# Substitutions in a nanobody designed against 5-formyltetrahydrofolate cyclo-ligase

The target was 5-formyltetrahydrofolate cyclo-ligase, a folate-metabolizing enzyme, from Pseudomonadota. The binder was a 119-residue nanobody (VHH). All structures and outcomes here were computed rather than measured, and may not reflect real binding.

Target sequence: MKTVRKEKKSARLSMSNAVVGEKSSIIIKNLLKLNYLDEGNKVAAFYSFQNEPETKKLIKHLWSKEKGVYLPVTHEGSLRFFNYHSDSQLLINRFGIKEPDIDQAEEIQIQSIDIILMPLVAFDHSCNRIGMGSGFYDKALSALDDSKNRTHLIGLAYDFQKVEEIKPNKWDIPLDCIVTEKKVYHS

Starting binder: QVKLQESGGGLVQPGGSLRLSCASSVPLSRFGRMGWYRQAPGKQRELVAGINIVGDTEYADSVKGRFTISRDDAKNTVFLQMNSLTTEDTAVYYCNAAEVDSYDIEEYWGQGTQVTVSS

This is the structural model for those sequences.
């Protein structure tokens, strides 16, 4: 798994801005064909970092539909989610990630989010995913009770990030689907 | 394994200058952010300067205008140029790097290099 993570991250980082933009537009189109965003009102997105799929246009689209948009803020090994309005300012945290200003933005509890869009390092056809092992999303998602929660978990990725099979750990939370520029993978 | 190696510390008179270097065993493109922290005797470690992968910089208020962080991706090295030094800049300076992916964060630290500002 370490070699696979390294290969996938290296391939992502080598993409030109033009390729990132082109594939991101297709990923967003494929995402919008799904009914999840039509039905959900509170959407957690992410602000792309290091050639992750770009989400700016998606966020603007969500605002135009009067959806609530939330972005993650790193906090003590986990993630908290805060609103992001079109007139909000983002701060750059010490890791280079753009985040809501927690002194100005209002926090949402993860159980109140209808859809969580997240990046990833690698995934398989069953929608298992891997990151670098710190598990920030997994820790945040652990607050969801699968039997009572309707939150949809959607990964945005490039198709080259697919691997043949991931052996999930006991604590790993699979996604409902993963959207790439080539297809949508369902769990 | 990621290793960070600081150099360039030493003894300098007030008003003097030093340039710290931090060599990385891996390409800097793996890190979302690199930076310098310092720890003076009896104090907590504090941020001095940071630089992200796109070149945006951040400085502690106490060093703004005097210190400059920069990076050289071809040499896998981050620098801290320290000008107009005062005795309050005396500390061990540590290189820090953060690898960030999908909101997972892993930090790496150098061993530190001593900077002493003394007349």
């Amino acid at each position: 798994m370490k070699t696979v993570r390294k290969e996938k991250k290296s391939a992502r980082l080598s993409m030109s801005n033009a390729v990132v933009g082109e594939k991101s537009s297709i990923i967003i189109k494929n995402l919008l064909k799904l009914n999840y965003l039509d039905e959900g009102n509170k959407v957690a997105a992410f602000y792309s970092f290091q050639n992750e799929p770009e989400t700016k246009k998606l966020i603007k689209h969500l605002w135009s539909k009067e959806k609530g948009v939330y972005l993650p803020v790193t906090h003590e090994g986990s993630l908290r989610f805060f609103n992001y309005h079109s007139d909000s300012q983002l701060l750059i945290n010490r890791f280079g990630i753009k985040e809501p200003d927690i002194d100005q933005a209002e926090e949402i509890q993860i159980q109140s989010i209808d859809i969580i869009l997240m990046p990833l390092v690698a995934f398989d056809h069953s929608c298992n995913r891997i990151g670098m092992g710190s598990g920030f999303y997994d820790k945040a998602l652990s607050a969801l009770d699968d039997s009572k929660n309707r939150t949809h978990l959607i990964g945005l990725a490039y198709d080259f990030q697919k691997v043949e099979e991931i052996k999930p750990n006991k604590w790993d939370i699979p996604l409902d689907c993963i959207v790439t520029e080539k297809k949508v993978y369902h769990s | 394994q990621v290793k960070l190696q600081e150099s360039g510390g030493g003894l300098v008179q007030p008003g003097g200058s030093l340039r710290l270097s931090c060599a990385s065993s891996v390409p800097l493109s793996r890190f979302g952010r690199m930076g310098w922290y310092r720890q003076a005797p009896g104090k907590q470690r504090e941020l001095v300067a940071g630089i992200n992968i796109v070149g945006d910089t951040e400085y502690a208020d106490s060093v703004k205008g005097r210190f400059t962080i920069s990076r050289d991706d071809a040499k896998n090295t981050v620098f801290l140029q320290m000008n107009s030094l005062t005795t309050e800049d005396t500390a061990v300076y540590y290189c820090n790097a953060a690898e960030v992916d999908s909101y997972d964060i892993e930090e790496y630290w150098g061993q530190g290099t001593q900077v002493t500002v003394s007349s």

Numbering is sequential along each chain and follows no antibody scheme. The target site comprised a basic N-terminal helix (R5, K6, K9), a pocket bordered by Y47, E52, L79, I97, P119–V121 and M132–Y137, and an adjoining surface around F49, Q50 and I92–G96. Each step modified the best design so far, called the baseline.

## Step 1: E99W and V100Y

The CDR3 substitutions E99W and V100Y gave a large predicted loss and were dropped. Binder E99 had formed a salt bridge with target K9, while V100 lay against target F49, F95 and I97. The variant could not be placed with confidence; the lost charge or the added bulk may have been responsible.

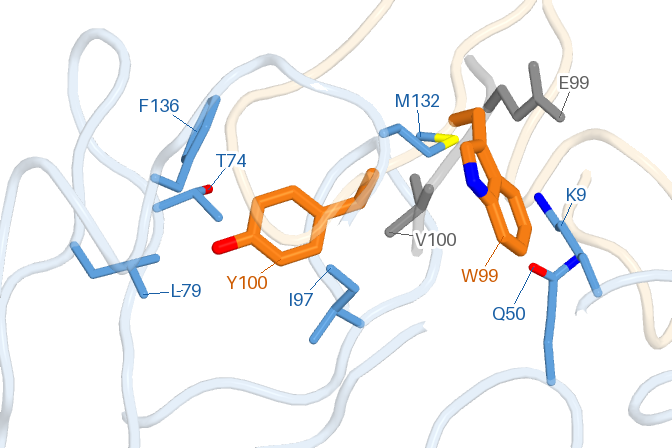
E99W and V100Y overlaid on the baseline pose near target K9, I97 and M132, with old side chains gray, new ones orange and target residues blue. These views use one predicted model apiece and draw its polar contacts as dashes; the text follows the consensus of the predictions, so the two can differ.

## Step 2: D101Y and Y103R

With D101Y and Y103R in CDR3, the modelled interface improved greatly, and this design became the baseline. Binder D101 had paired with target R12 but sat near the like charge of target E52. Y101 instead packed against target R5, K6, K9 and V121. Binder R103 retained the tyrosine's hydrogen bond to the target Y47 backbone and its packing on L79, I97 and Y137, and added a salt bridge to E52. Both changes plausibly suited that acidic residue, although their contributions were not separated.

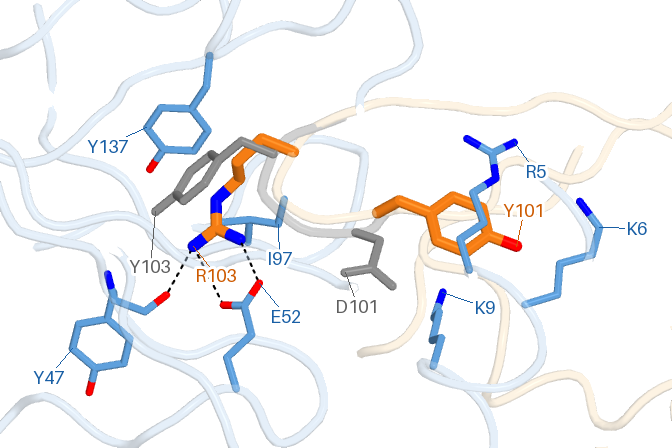
D101Y and Y103R with target R5, K6, K9, Y47 and E52.

## Step 3: N52Y and Y101P

The variant carrying N52Y in CDR2 and Y101P in CDR3 scored far below the baseline and was discarded. Binder N52 had hydrogen-bonded to the target N93 backbone and rested on F95 and G96. No reliable pose emerged. Tyrosine may have been too large there, while proline removed the ring at 101 and could have distorted CDR3.

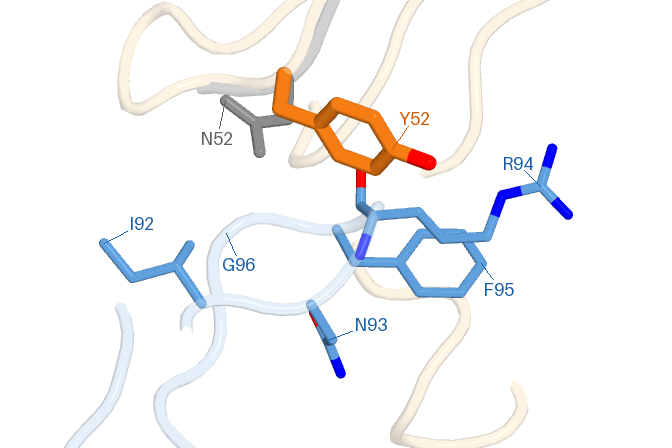
N52Y superimposed on the baseline pose beside target I92–G96.

## Step 4: S29T, R30K, G32R and I105M

The predicted effect of S29T, R30K and G32R in CDR1, with I105M in CDR3, was strongly negative, and none was kept. The backbones of binder S29 and R30 had bonded to target Q50, G32 had only grazed the surface around target F49 and F95, and I105 had packed on target F95 and F136. Arginine at 32 may have crowded that surface, but without a dependable pose the cause remained open.

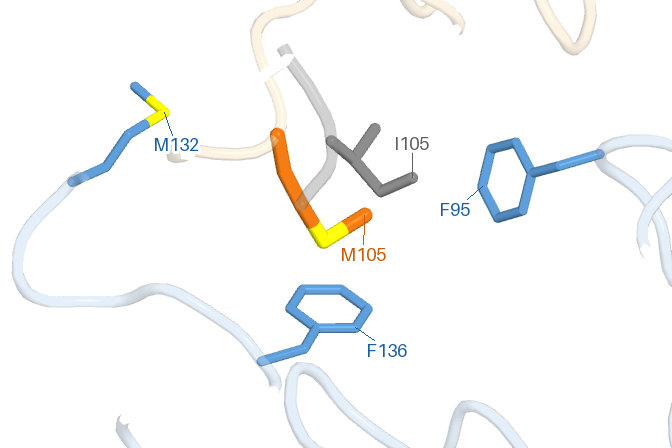
I105M overlaid on the baseline pose with target F95, M132 and F136.

## Step 5: D56L and Y101R

Combining D56L in CDR2 with Y101R produced a design expected to be a much weaker binder, so the baseline stood. Binder D56 had made only marginal contact with target I92. The new complex was too uncertain to interpret, although an arginine at 101 would plausibly be repelled by target R5, K6 and K9.

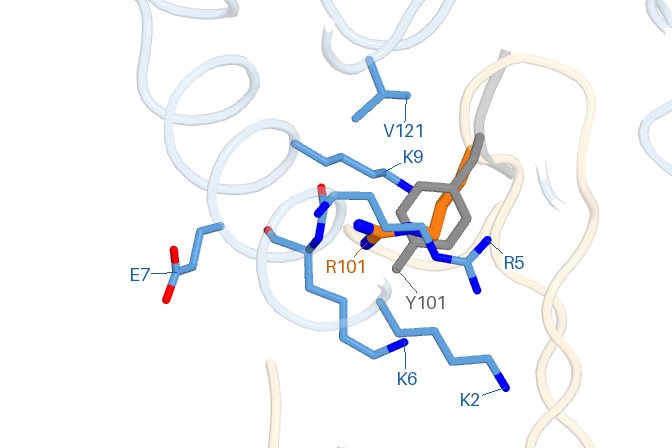
Y101R laid onto the baseline pose near target R5, K6, K9 and V121.

## Step 6: S29A, G32A, D56Y and Y108L

Together, S29A, G32A, D56Y and the CDR3 substitution Y108L yielded a predicted gain and formed the new baseline. The methyl of binder A32 packed on target F49 and F95, and binder Y56 on target I92, where the previous residues had scarcely reached. Binder A29 preserved the backbone hydrogen bond to target Q50. Binder L108 gave up a hydrogen bond to target K6, and binder E58 lost a salt bridge to target R94. Added nonpolar contact may have outweighed these losses.

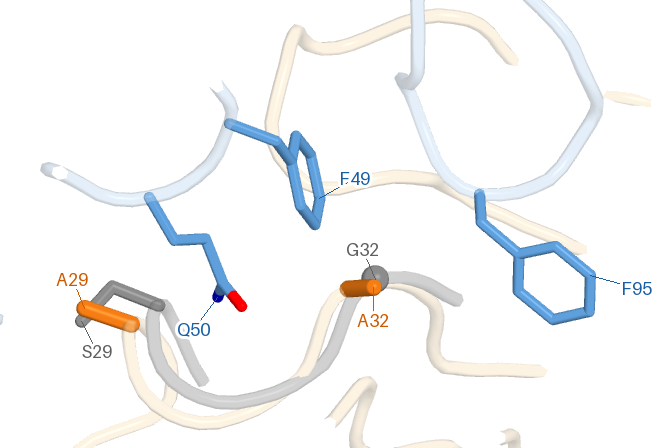
G32A and S29A beside target F49, Q50 and F95.

## Step 7: R30G and N52T

After R30G and N52T, the modelled interface deteriorated sharply, and both were rejected. Binder G30 kept the backbone bond to target K9 and relieved a like-charge approach to K6, but lost the hydrogen bond to S10. Binder T52 still packed on target F95. Elsewhere, binder A29, I53 and E99 lost contacts with target Q50, F49 and K9, respectively, suggesting that the loops had shifted.

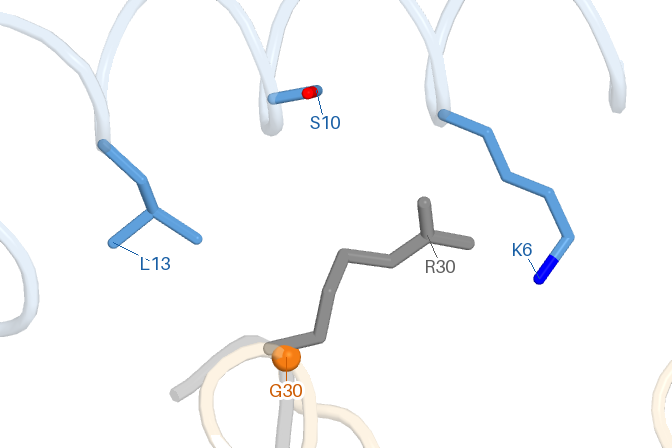
R30G with target K6, S10 and L13.

## Step 8: S102T and I105L

S102T and I105L, both in CDR3, led to a large predicted loss and were not retained. Binder S102 had hydrogen-bonded to the backbone of target P119 and L120, and I105 had lain against target F95 and F136. Although both substitutions were conservative, no credible pose was obtained. Changes in side-chain branching may have disturbed a close fit.

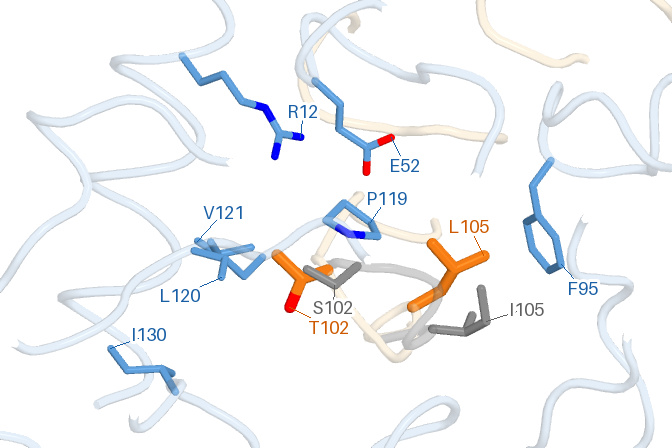
S102T and I105L overlaid on the baseline pose near target F95 and P119–V121.

## Step 9: F31E, S102D, R103K and D104E

A design with F31E in CDR1 and S102D, R103K and D104E in CDR3 scored far below the baseline and was set aside. Binder F31 had been peripheral, but the other positions all held hydrogen bonds in the pocket, including that from binder D104 to the target F136 backbone. The variant's placement was uncertain. Preserving the charges at 103 and 104 did not suffice in this combination.

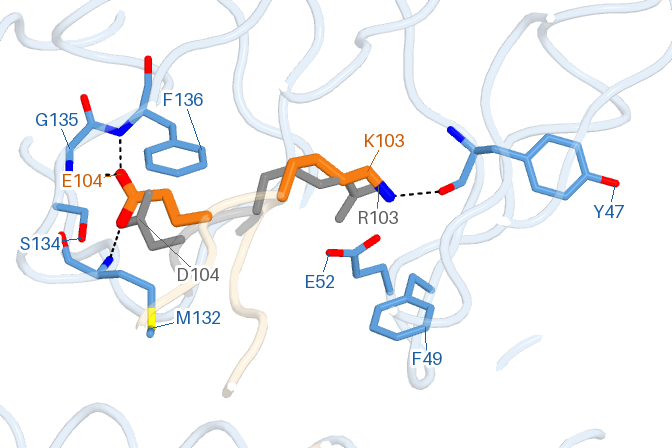
R103K and D104E with target Y47, E52, G135 and F136.

## Step 10: R33L and Y56I

The predicted effect of R33L in CDR1 and Y56I in CDR2 was positive, and the pair entered the baseline. Binder L33 lost the arginine's hydrogen bond to the target R94 backbone but still packed on R94 and F95. Binder I56 maintained contact with target I92. Binder E58 regained its salt bridge with target R94, possibly helped by the removal of a nearby positive charge.

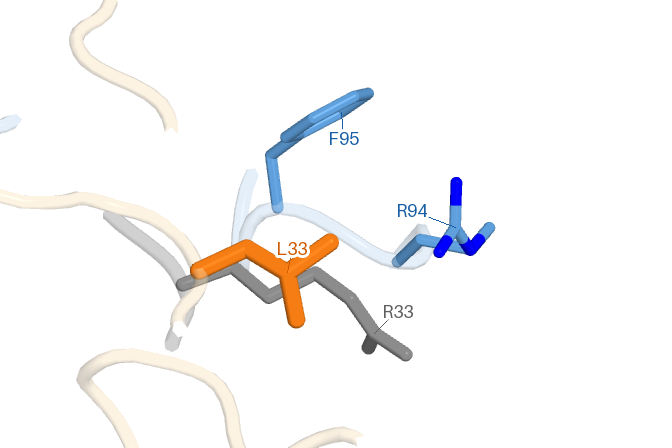
R33L against target R94 and F95.

## Step 11: L33Q and R103F

Introducing L33Q and R103F gave a design expected to be a far weaker binder, which was not carried forward. Binder Q33 contacted the same target residues as leucine. Binder F103 packed more widely, reaching target P72, T74 and F136, but lost the E52 salt bridge and the Y47 backbone hydrogen bond. Extra hydrophobic contact apparently could not replace these polar interactions, although Q33 may also have contributed.

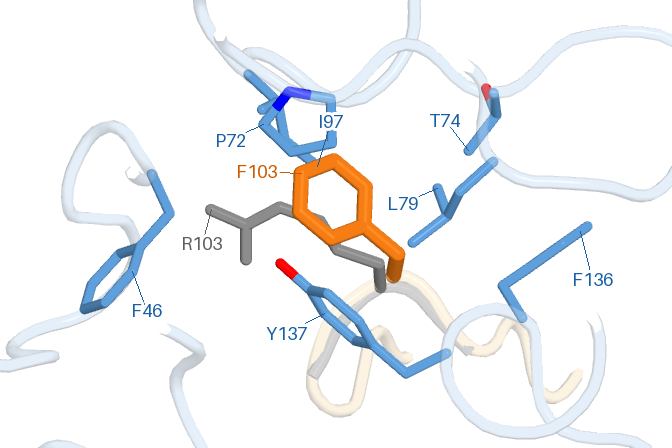
R103F among target F46, P72, T74, L79, I97, F136 and Y137.

## Step 12: S102E and I105L

With S102E and I105L, the modelled interface deteriorated, and the baseline was unchanged. Binder E102 exchanged the serine's hydrogen bonds for a bond to the target V121 backbone and a salt bridge with R129. Binder L105 touched target F95 but no longer F136, and binder L33, A98 and Y101 also lost packing. Since leucine at 105 was compatible with a pose here, threonine may have been the greater problem in step 8, although the baselines differed.

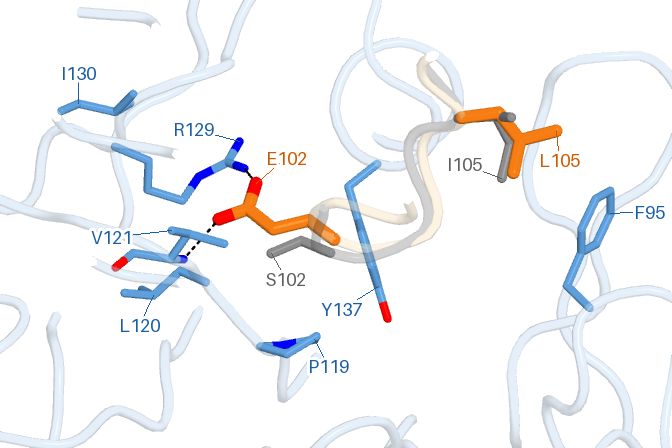
S102E and I105L with target F95, P119–V121 and R129.

## Step 13: E99K and S102A

E99K and S102A resulted in a predicted loss and were discarded. Binder K99 forfeited the salt bridge with target K9 and made little contact with the basic helix. Binder A102 packed on target P119 and L120 but had no hydroxyl to bond with their backbone. Either missing interaction could account for the decline.

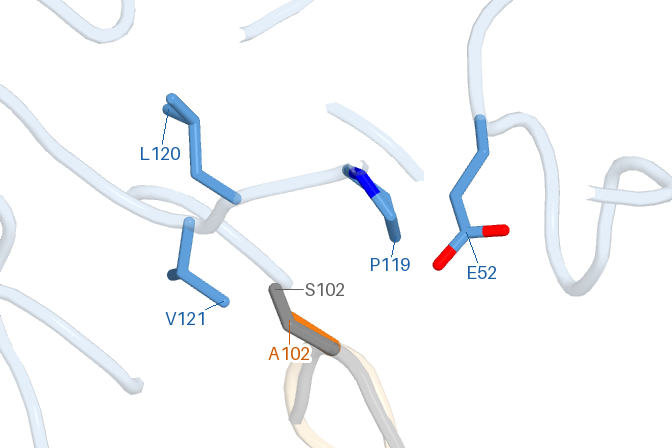
S102A near target E52 and P119–V121.

## Step 14: A32N and Y101D

The combination of A32N and Y101D scored well below the baseline, by a large margin, and was dropped. Binder N32 kept its packing and added a hydrogen bond to the target F95 backbone. Binder D101 recovered the salt bridge to target R12, but lost contact with R5 and again approached E52. Binder S102 also lost its bond to target P119. Repulsion and the burial of polar groups may have outweighed the new bonds.

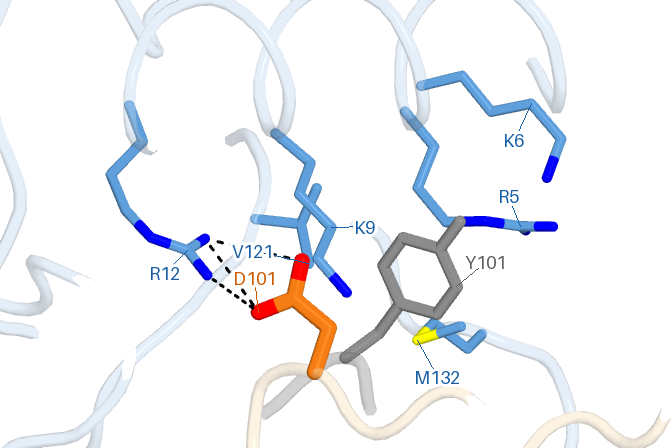
Y101D with target R5, K9, R12, V121 and M132.

## Step 15: R30K and N52R

For R30K with N52R, the predicted effect was strongly negative, and neither was adopted. Binder K30 only brushed target K9 and S10, to which the arginine residue had hydrogen-bonded. Binder R52 rested on target G96, losing the asparagine's bond to the R94 backbone and its packing on F95. Binder A29 and A32 also lost their contacts, consistent with displacement of CDR1.

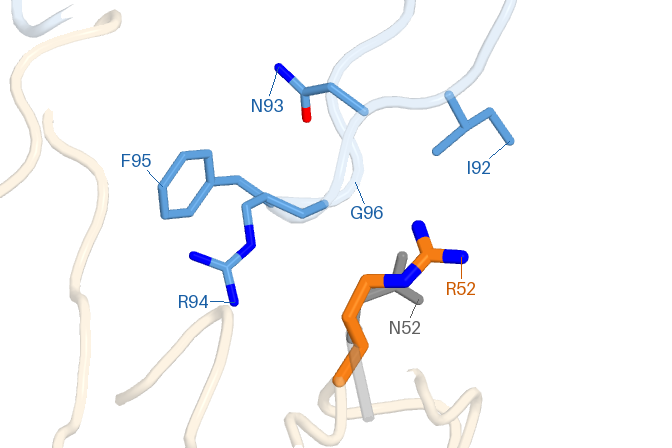
N52R beside target I92–G96.

## Step 16: R30K, N52K, E99K and S102D

The design bearing R30K, N52K, E99K and S102D was expected to be a much weaker binder and did not replace the baseline. Each of the original residues had made polar contacts with the target, and the variant had no trustworthy pose. Lysines at 52 and 99 may have been repelled by target R94 and K9, and aspartate at 102 by target E52.

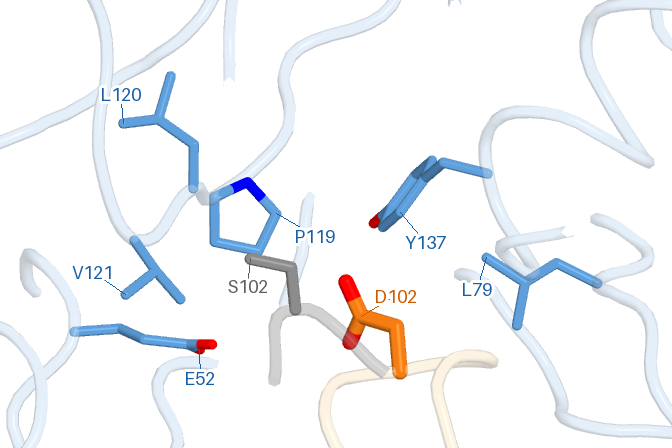
S102D superimposed on the baseline pose near target E52 and P119–V121.

## Step 17: A29S, L33F, E58Y and Y101D

A29S, L33F, the CDR2 substitution E58Y and Y101D together caused a large predicted loss and were rejected. Binder S29 no longer held target Q50, and Y58 lost the salt bridge to target R94, whereas F33 packed on R94 and F95 as leucine had. Binder D101 again paired with target R12 while lying near E52. The recurrence of this arrangement from step 14 pointed to aspartate as a liability, though it was never tested alone.

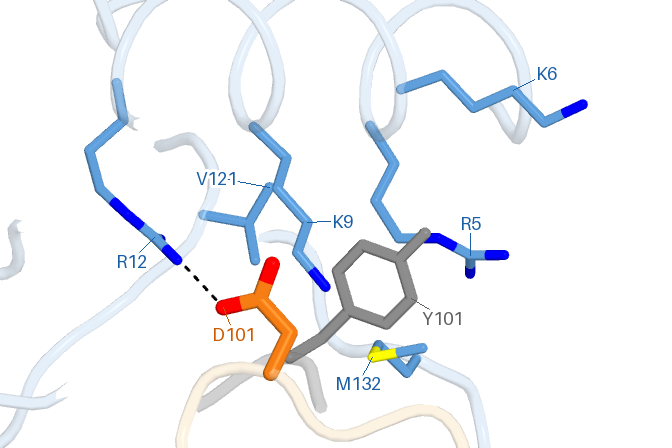
Y101D near target R5, K6, K9, R12 and V121.

## The final design and the target's preferences

The best design came from step 10 and scored far above the start, with a confidently predicted interface. It carried S29A, G32A, R33L, D56I, D101Y, Y103R and Y108L.

Final binder: QVKLQESGGGLVQPGGSLRLSCASSVPLARFALMGWYRQAPGKQRELVAGINIVGITEYADSVKGRFTISRDDAKNTVFLQMNSLTTEDTAVYYCNAAEVYSRDIEELWGQGTQVTVSS

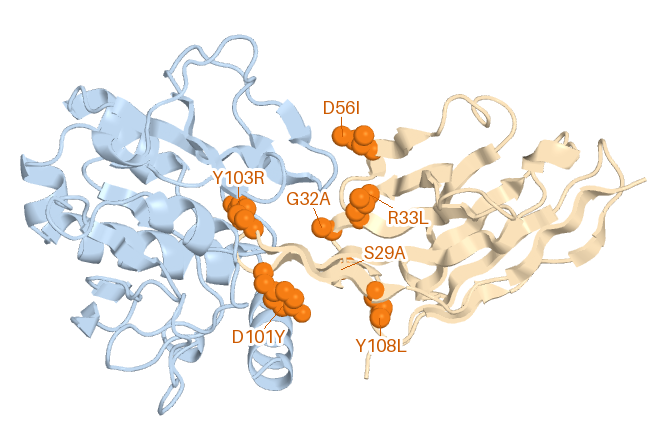
The final complex, with the target pale blue, the binder pale orange and side chains differing from the start shown as orange spheres.

Because substitutions were always combined, preferences at single positions remained inferences. In CDR3, the predictions favored tyrosine at 101 against the target's basic helix, serine at 102 bonding to the target P119–L120 backbone, and arginine at 103, which joined nonpolar packing to a salt bridge with target E52. Binder E99 paired with target K9, and D104 bonded to the target F136 backbone.

Around target F49, I92 and F95, the predictions favored small or aliphatic side chains: binder A32, L33, I56, V100 and I105. These were supported by binder N52 and E58 at target R94, and by binder R30 at target K9 and S10. The predictions disfavored designs that placed new positive charges near the basic helix or R94, put an acid at 101 or 102, enlarged position 52, or exchanged the polar contacts of R103 for packing alone.